Designing a minibinder against a Glyco_18 domain-containing protein

We start with an 80-residue minibinder set against a Glyco_18 domain-containing protein from Panagrolaimomorpha. The target sequence may represent just one domain of that protein.

Target: VHACYFTNWAQYRPGKGKFVPEDYVPGLCSHIFFAFGWLDETTYAAKAFDPADLGAQGQYERVNALKKKDPALKTLLSFGGASFPNWVFTAMASQKQSRQAFIQSAIAFVEQHGFDGIDMDWEFPSGGDKANFVSLIRALKEAVVARAKETGKPQLLITAAV

Starting design: GKLMWDEDGRIQFIPGDGDDDDDEDDEAEIFRLLDEAEGLDDEDLEEFIDEMREENKDNPRIQRFLDRMEIFADVFRERN

A model of the two together, with the target as the first chain:
């Protein structure tokens, strides 16, 4: 297993630091983690952080098109990161209704854009958030299991930052 | 690095791409801890986690890993 980390902002770097999905060499990675998806601070619904990721010429489509020439590749959308406002995660995870709002929208969002999984890049649950994080992961596991049964498709992967 | 809870009820560690975030000793320790935890029943796993928390009390990454092991035990070890 060899994970690769694709950052949305690599396309904006000058010179040699610039990186776009088409720079990927088929067979290099087993998994790509796309940084980052986002959560709406009011509804907790999954959404794109950067409009450049959306649409037919957007980076979501272009990253997931890599699987055409590398069919073993798995892609995951990473929600969070070190700069994400952790209070949003805290609020989202604190109640069953808000956890479900995120989970159902995230499943729909990753399916819409061709991702194989959801990476919870909450950095990091602490104090009382730890119990709510457990509840979130339990609910997410239950939802991806149910969704796979409903669709007959492979179950979405679940990962978390360590 | 990432921890993956897979559909077969297994837990895998996916190391990072980088030499920047972590030293290799933390990742090697995570792999060793996963190996040592294999096959422990719930009581022995709980004790193992408690012992490893104390041994690694100054290593926040290992503490987070142990939190993930508890999630694995509580959420993903359910039987069909």

The binder's first strand pairs with a target strand, with G1, L3 and W5 making backbone hydrogen bonds to target V162, A160 and I158. Its third helix lies across target F133, V134 and I137, while I14, on its second strand, rests near the target's N-terminus. All structures here are computed, so every effect on binding is a prediction and not a measurement. Each variant is compared with the baseline, the best design so far.

What happens with W5E/G39A, in the first strand and a loop? The variant comes out behind in the prediction. Glutamate forms a salt bridge with target K141 but gives up tryptophan's packing against I137, I158 and A160, along with the backbone bond to I158. Binder position 39 has no steady target contact either way.

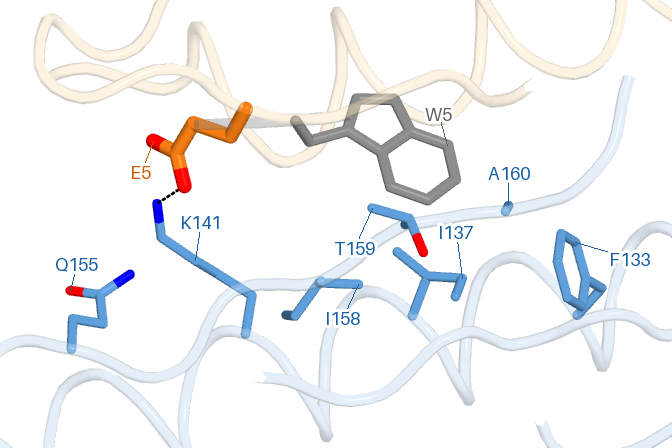
W5E near target I137, K141, I158 and A160, with the old side chain gray, the new one orange and target residues blue. These views use one predicted model apiece and draw its polar contacts as dashes; some don't hold up in repeat predictions, and the text doesn't count them.

How about K2H/G16A, in the first strand and the loop after the second? Predicted binding is about the same, so the baseline stays. Histidine trades lysine's salt bridges with target D119 and D121 for hydrogen bonds to Y5 and D119 and added packing against A160 and A161. Alanine settles against target A3 and Y5. Gains and losses may cancel.

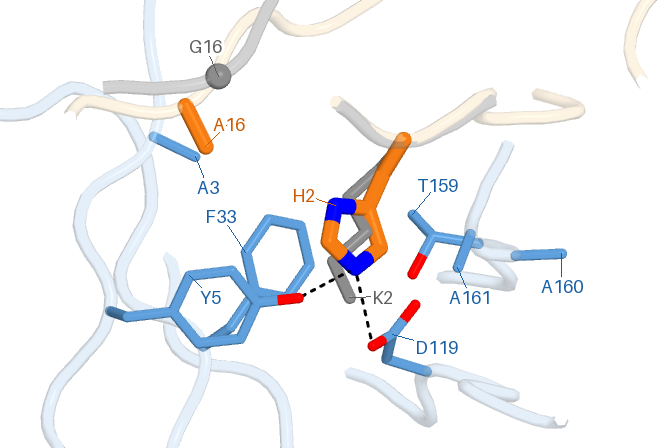
K2H/G16A with target A3, Y5, F33, D119, A160 and A161.

What does W5E do alone? It is predicted to weaken binding greatly. The model cannot place this variant reliably, so we can only infer that a short, charged side chain substitutes poorly for a ring lying against target I137 and I158. The contacts do not explain why the loss is milder alongside G39A.

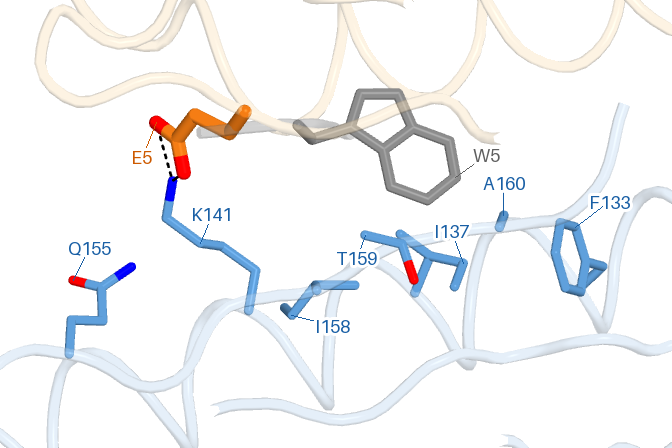
W5E with target I137, K141, I158 and A160.

Suppose we make L3Y/R64Q, in the first strand and third helix? This variant is far less likely to bind, by the model. In the baseline, L3 bonds to the backbone of target A160 and touches V162, while R64 leans on target F124. No dependable arrangement emerges afterward, and either replacement could be responsible.

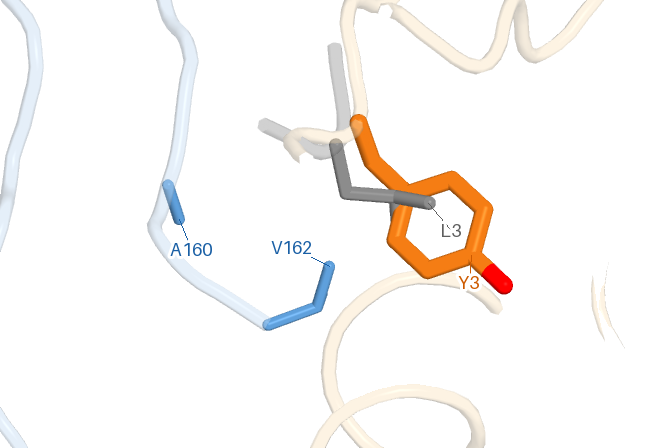
L3Y beside target A160 and V162.

What if E7R reverses a charge in the loop after the first strand? The replacement is predicted to strengthen binding, and it enters the baseline. Glutamate simply rests against target Q155, whereas arginine also hydrogen-bonds to its backbone and reaches L157. Binder W5 gains contact with target F133 too. Arginine's reach and hydrogen-bond donors apparently outweigh the like charge of nearby target K74.

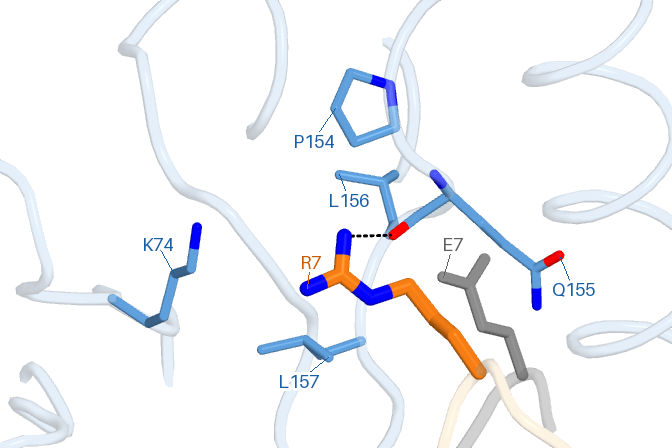
E7R among target K74, Q155 and L157.

On this baseline, how does K2H fare by itself? It is expected to reduce affinity. Histidine again hydrogen-bonds to target Y5 and D119 and broadens the packing, but the salt bridges to D119 and D121 disappear. In this setting, the new contacts seem not to repay the lost charge pairing.

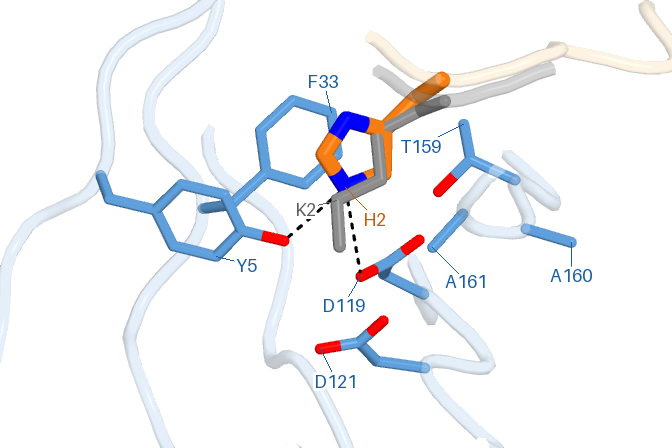
K2H with target Y5, F33, D119 and D121.

What would you expect from G16A/I71V, which enlarges a loop residue and trims one in the third helix? The prediction is essentially level, and neither is kept. Alanine adds contact with target A3 and Y5, and valine retains isoleucine's hydrophobic partners, target F133, V134 and I137. Meanwhile, binder W5 shifts from target F133, I137 and A160 toward K141, V145 and Q155.

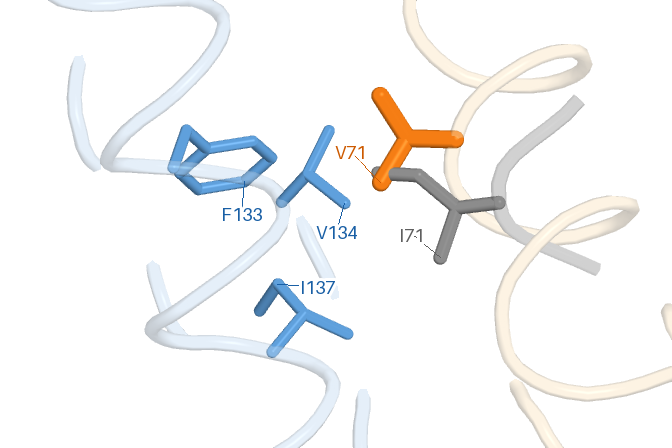
I71V against target F133, V134 and I137.

And K2H/D17I, pairing the strand histidine with a hydrophobic loop residue? The pair comes out behind in the prediction. Where aspartate only grazes target Y5, isoleucine meets target H2, C4 and L28 and makes a backbone bond with A3. Yet the salt bridges of binder K2 are gone, and binder I14 leaves target F33. A richer set of loop contacts need not make a better design.

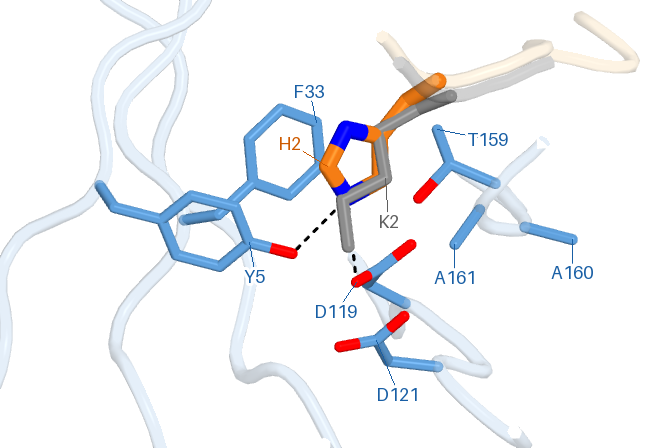
K2H near target Y5, F33, D119 and A161.

What does an aromatic ring do in the third helix, with R68W? The model makes this variant less likely to bind. Tryptophan keeps arginine's contact with target F133 and its hydrogen bond to the A161 backbone, and adds I137 and A160. However, binder W5 loses target F133 and I137, which suggests that the two rings compete for one surface.

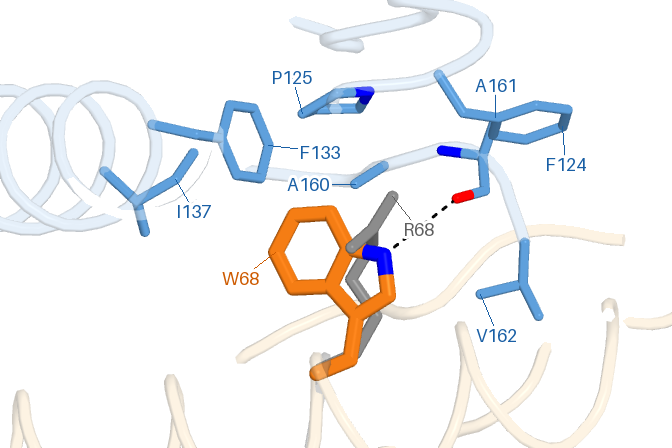
R68W among target F133, I137, A160 and A161.

How does K2H/D74A compare, with an acid removed from the third helix? It falls far behind in the prediction. Histidine hydrogen-bonds to target Y5, but lysine's links to D119 and D121 are lost. Binder position 74 only brushes target R138 before and after, so the contacts leave the size of the drop unexplained.

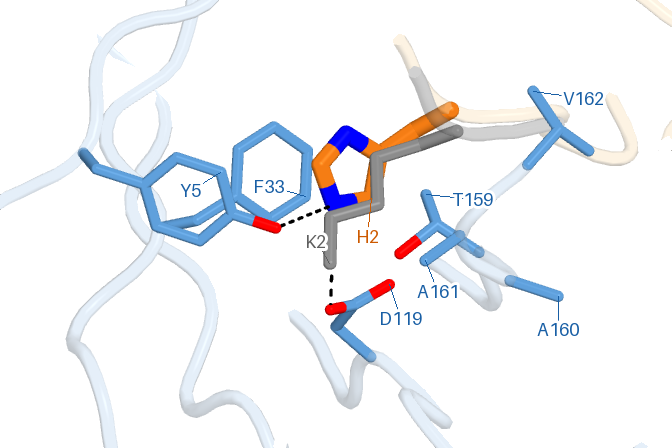
K2H beside target Y5, F33, A160 and A161.

What about combining two familiar replacements as K2H/I71V? Together they are expected to enhance affinity, and both join the baseline. Histidine exchanges the salt bridges for a hydrogen bond to target Y5 and packing across Y5, F33, A160 and A161. Valine still covers target F133, V134 and I137, and binder W5 shifts toward target K141, V145 and Q155.

That shift also occurs with G16A/I71V and K2H/D74A, so it cannot explain the gain alone. Since K2H loses by itself and I71V is neutral alongside G16A, the benefit appears to depend on the combination.

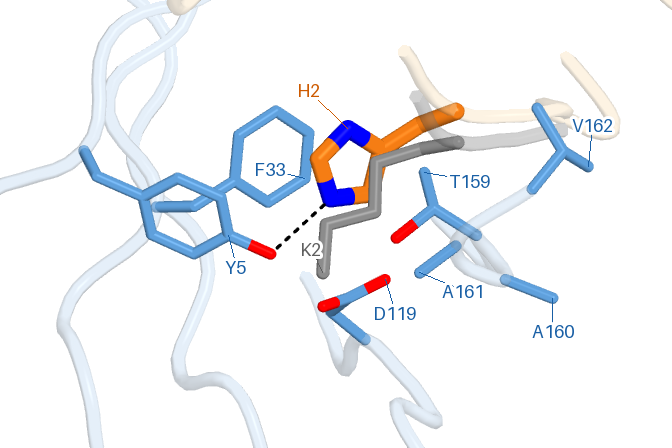
K2H among target Y5, F33, T159, A160 and A161.

Now what follows from changing strand and helix together with W5E/R68V? Binding is predicted to weaken. Glutamate pairs with target K141 but lacks tryptophan's packing and the backbone bond to I158. Valine touches target F133, A160 and V162, but its side chain cannot supply arginine's hydrogen bonds to the W122 and A161 backbones. Both losses may matter.

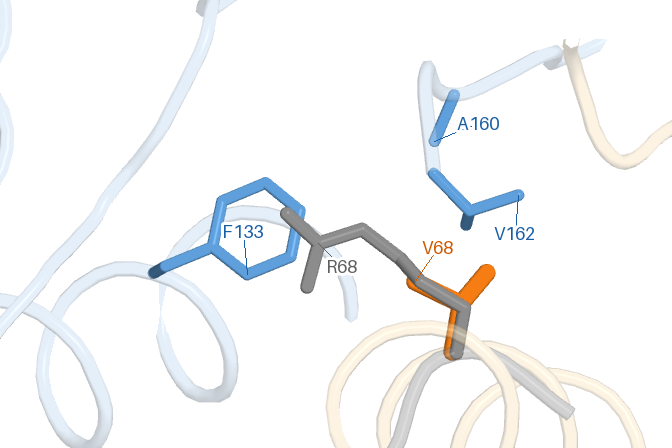
R68V near target F133, A160 and V162, with the old binder laid onto the new pose.

Where does G16A/F31S land, with a loop alanine and a serine in the first helix? It comes out ahead in the prediction and becomes the baseline. Alanine sits against target A3, which glycine only skims, and binder H2 gains contact with target T159. Neither residue at binder position 31 steadily touches the target. We cannot simply credit alanine, because it is never tested alone and its earlier pairings come out level.

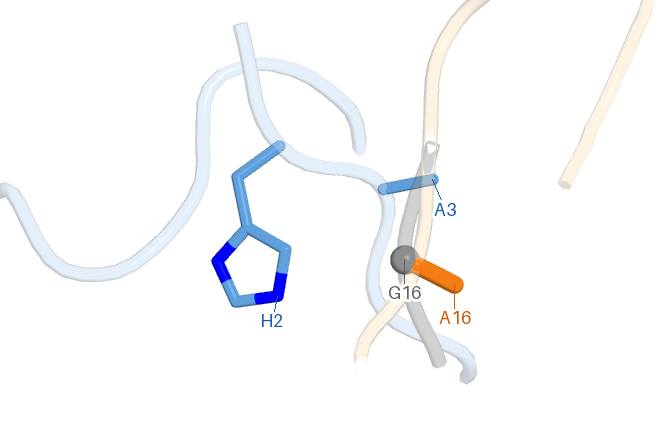
G16A beside target H2 and A3.

With binder W5 now in its shifted position, what does W5E do? It is expected to reduce affinity sharply. A salt bridge to target K141 replaces packing against K141, V145, Q155 and I158, and the backbone bond to I158 goes. Binder V75 also loses a hydrogen bond to target K141. The ring seems valuable in either position.

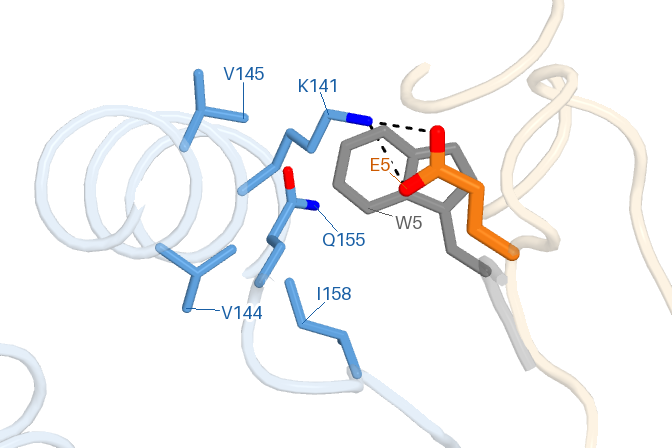
W5E among target K141, V145, Q155 and I158.

What comes of G18P/E47D, in a loop and the second helix? Predicted affinity hardly moves, and the baseline stands. Neither position starts with a steady target contact, and afterward only proline makes a glancing one, with target H2. Binder D17 gains a backbone bond to target A3 while binder A16 loses its contact there, possibly an even trade.

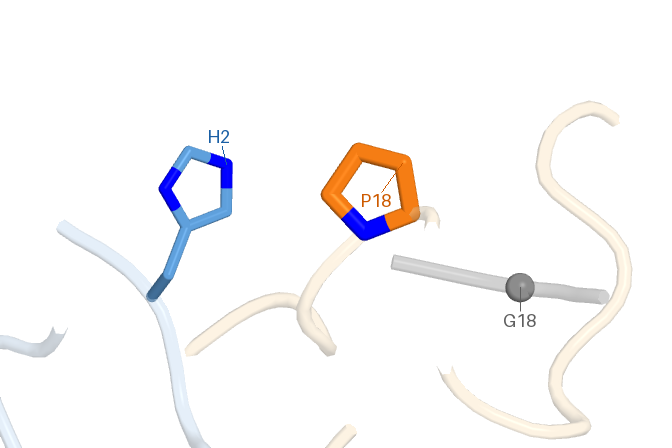
G18P beside target H2.

What if the strand gains a charge and the loop loses one, in W5E/D17I? By the model, binding becomes much less likely. Isoleucine trades aspartate's hydrogen bond to target H2 for a backbone bond to A3 and added contact with C4 and L28. Glutamate again offers only the salt bridge to target K141. The loop's gains apparently cannot cover the loss of tryptophan's packing and strand pairing.

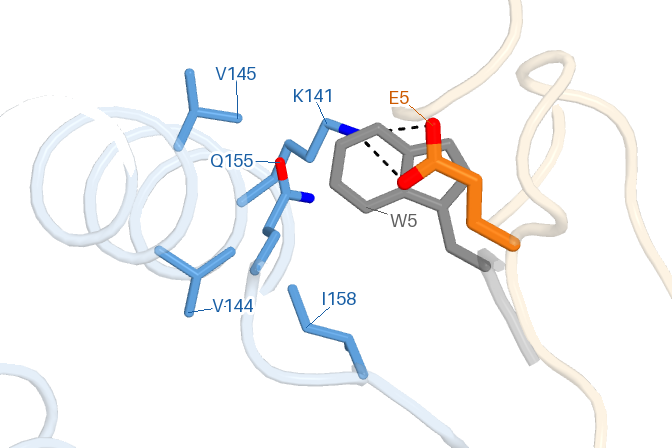
W5E with target K141, V144, V145 and I158.

How does L3Y/D17E, enlarging a strand residue and a loop residue, turn out? It lands far behind in the prediction, with no trustworthy placement on the target. In the baseline, L3 meets target A160 and V162, and D17 hydrogen-bonds to target H2. Both variants containing L3Y fare this way, which hints that tyrosine is too bulky here, though neither isolates it.

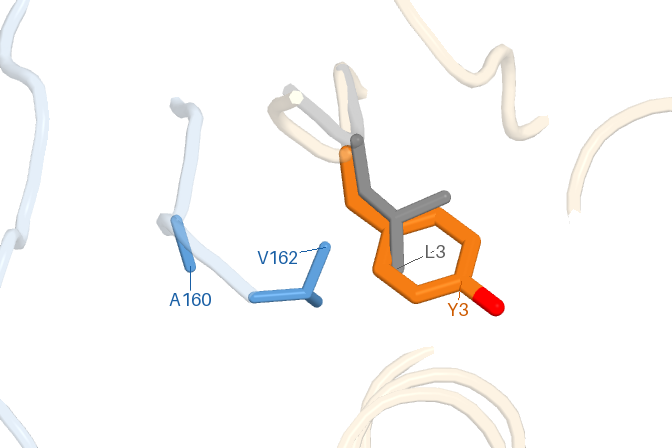
L3Y with target A160 and V162.

And if W5S/D6Y moves the aromatic ring one step along the first strand? A large weakening of binding is predicted, and the model settles on no reliable complex. Serine is probably too small to cover tryptophan's patch around target V145 and I158. Binder D6 has no steady target contact, and since neighboring strand side chains point opposite ways, tyrosine there may be unable to fill in.

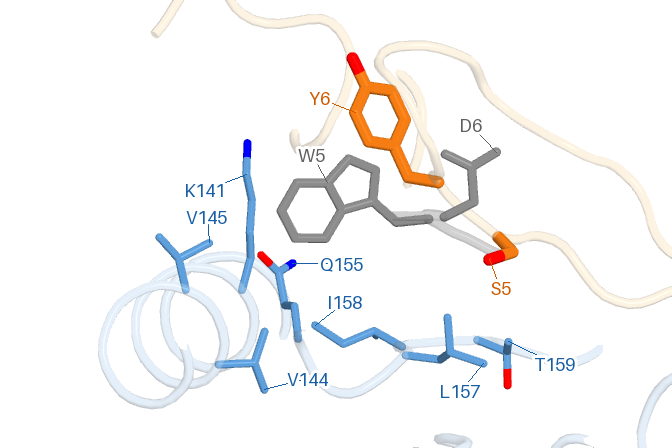
W5S/D6Y near target K141, V145, Q155, L157 and I158.

The best design overall therefore carries K2H/E7R/G16A/F31S/I71V. It comes out far ahead of the start in the prediction, and its interface is modeled with confidence.

Final design: GHLMWDRDGRIQFIPADGDDDDDEDDEAEISRLLDEAEGLDDEDLEEFIDEMREENKDNPRIQRFLDRMEVFADVFRERN

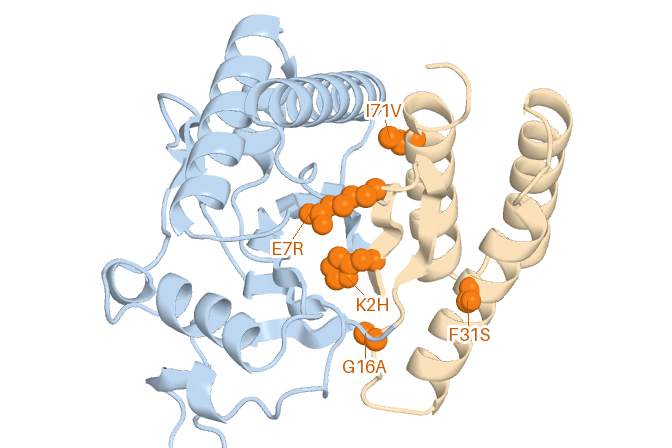
The whole final complex, with the target pale blue, the binder pale orange and side chains that differ from the start as orange spheres.

So what does this target want from a binder? The predictions favor a first strand paired with the target backbone from I158 to V162, with leucine at binder position 3 and the broad ring of tryptophan at 5. They favor arginine at 7 and 68, where long side chains can donate hydrogen bonds to the target backbone. Along the third helix, hydrophobic V71, F72, V75 and F76 cover the surface around target F133, I137 and A160, flanked by salt bridges from binder D67 and D74 to target K130 and R138.

Other preferences come in pairs: histidine at binder position 2 is favored with valine at 71, and alanine at 16 with serine at 31. The predictions argue against glutamate at 5, a second tryptophan at 68 and K2H on its own. Less certainly, because these appear only alongside other replacements, they also disfavor tyrosine at 3, serine at 5 and isoleucine at 17.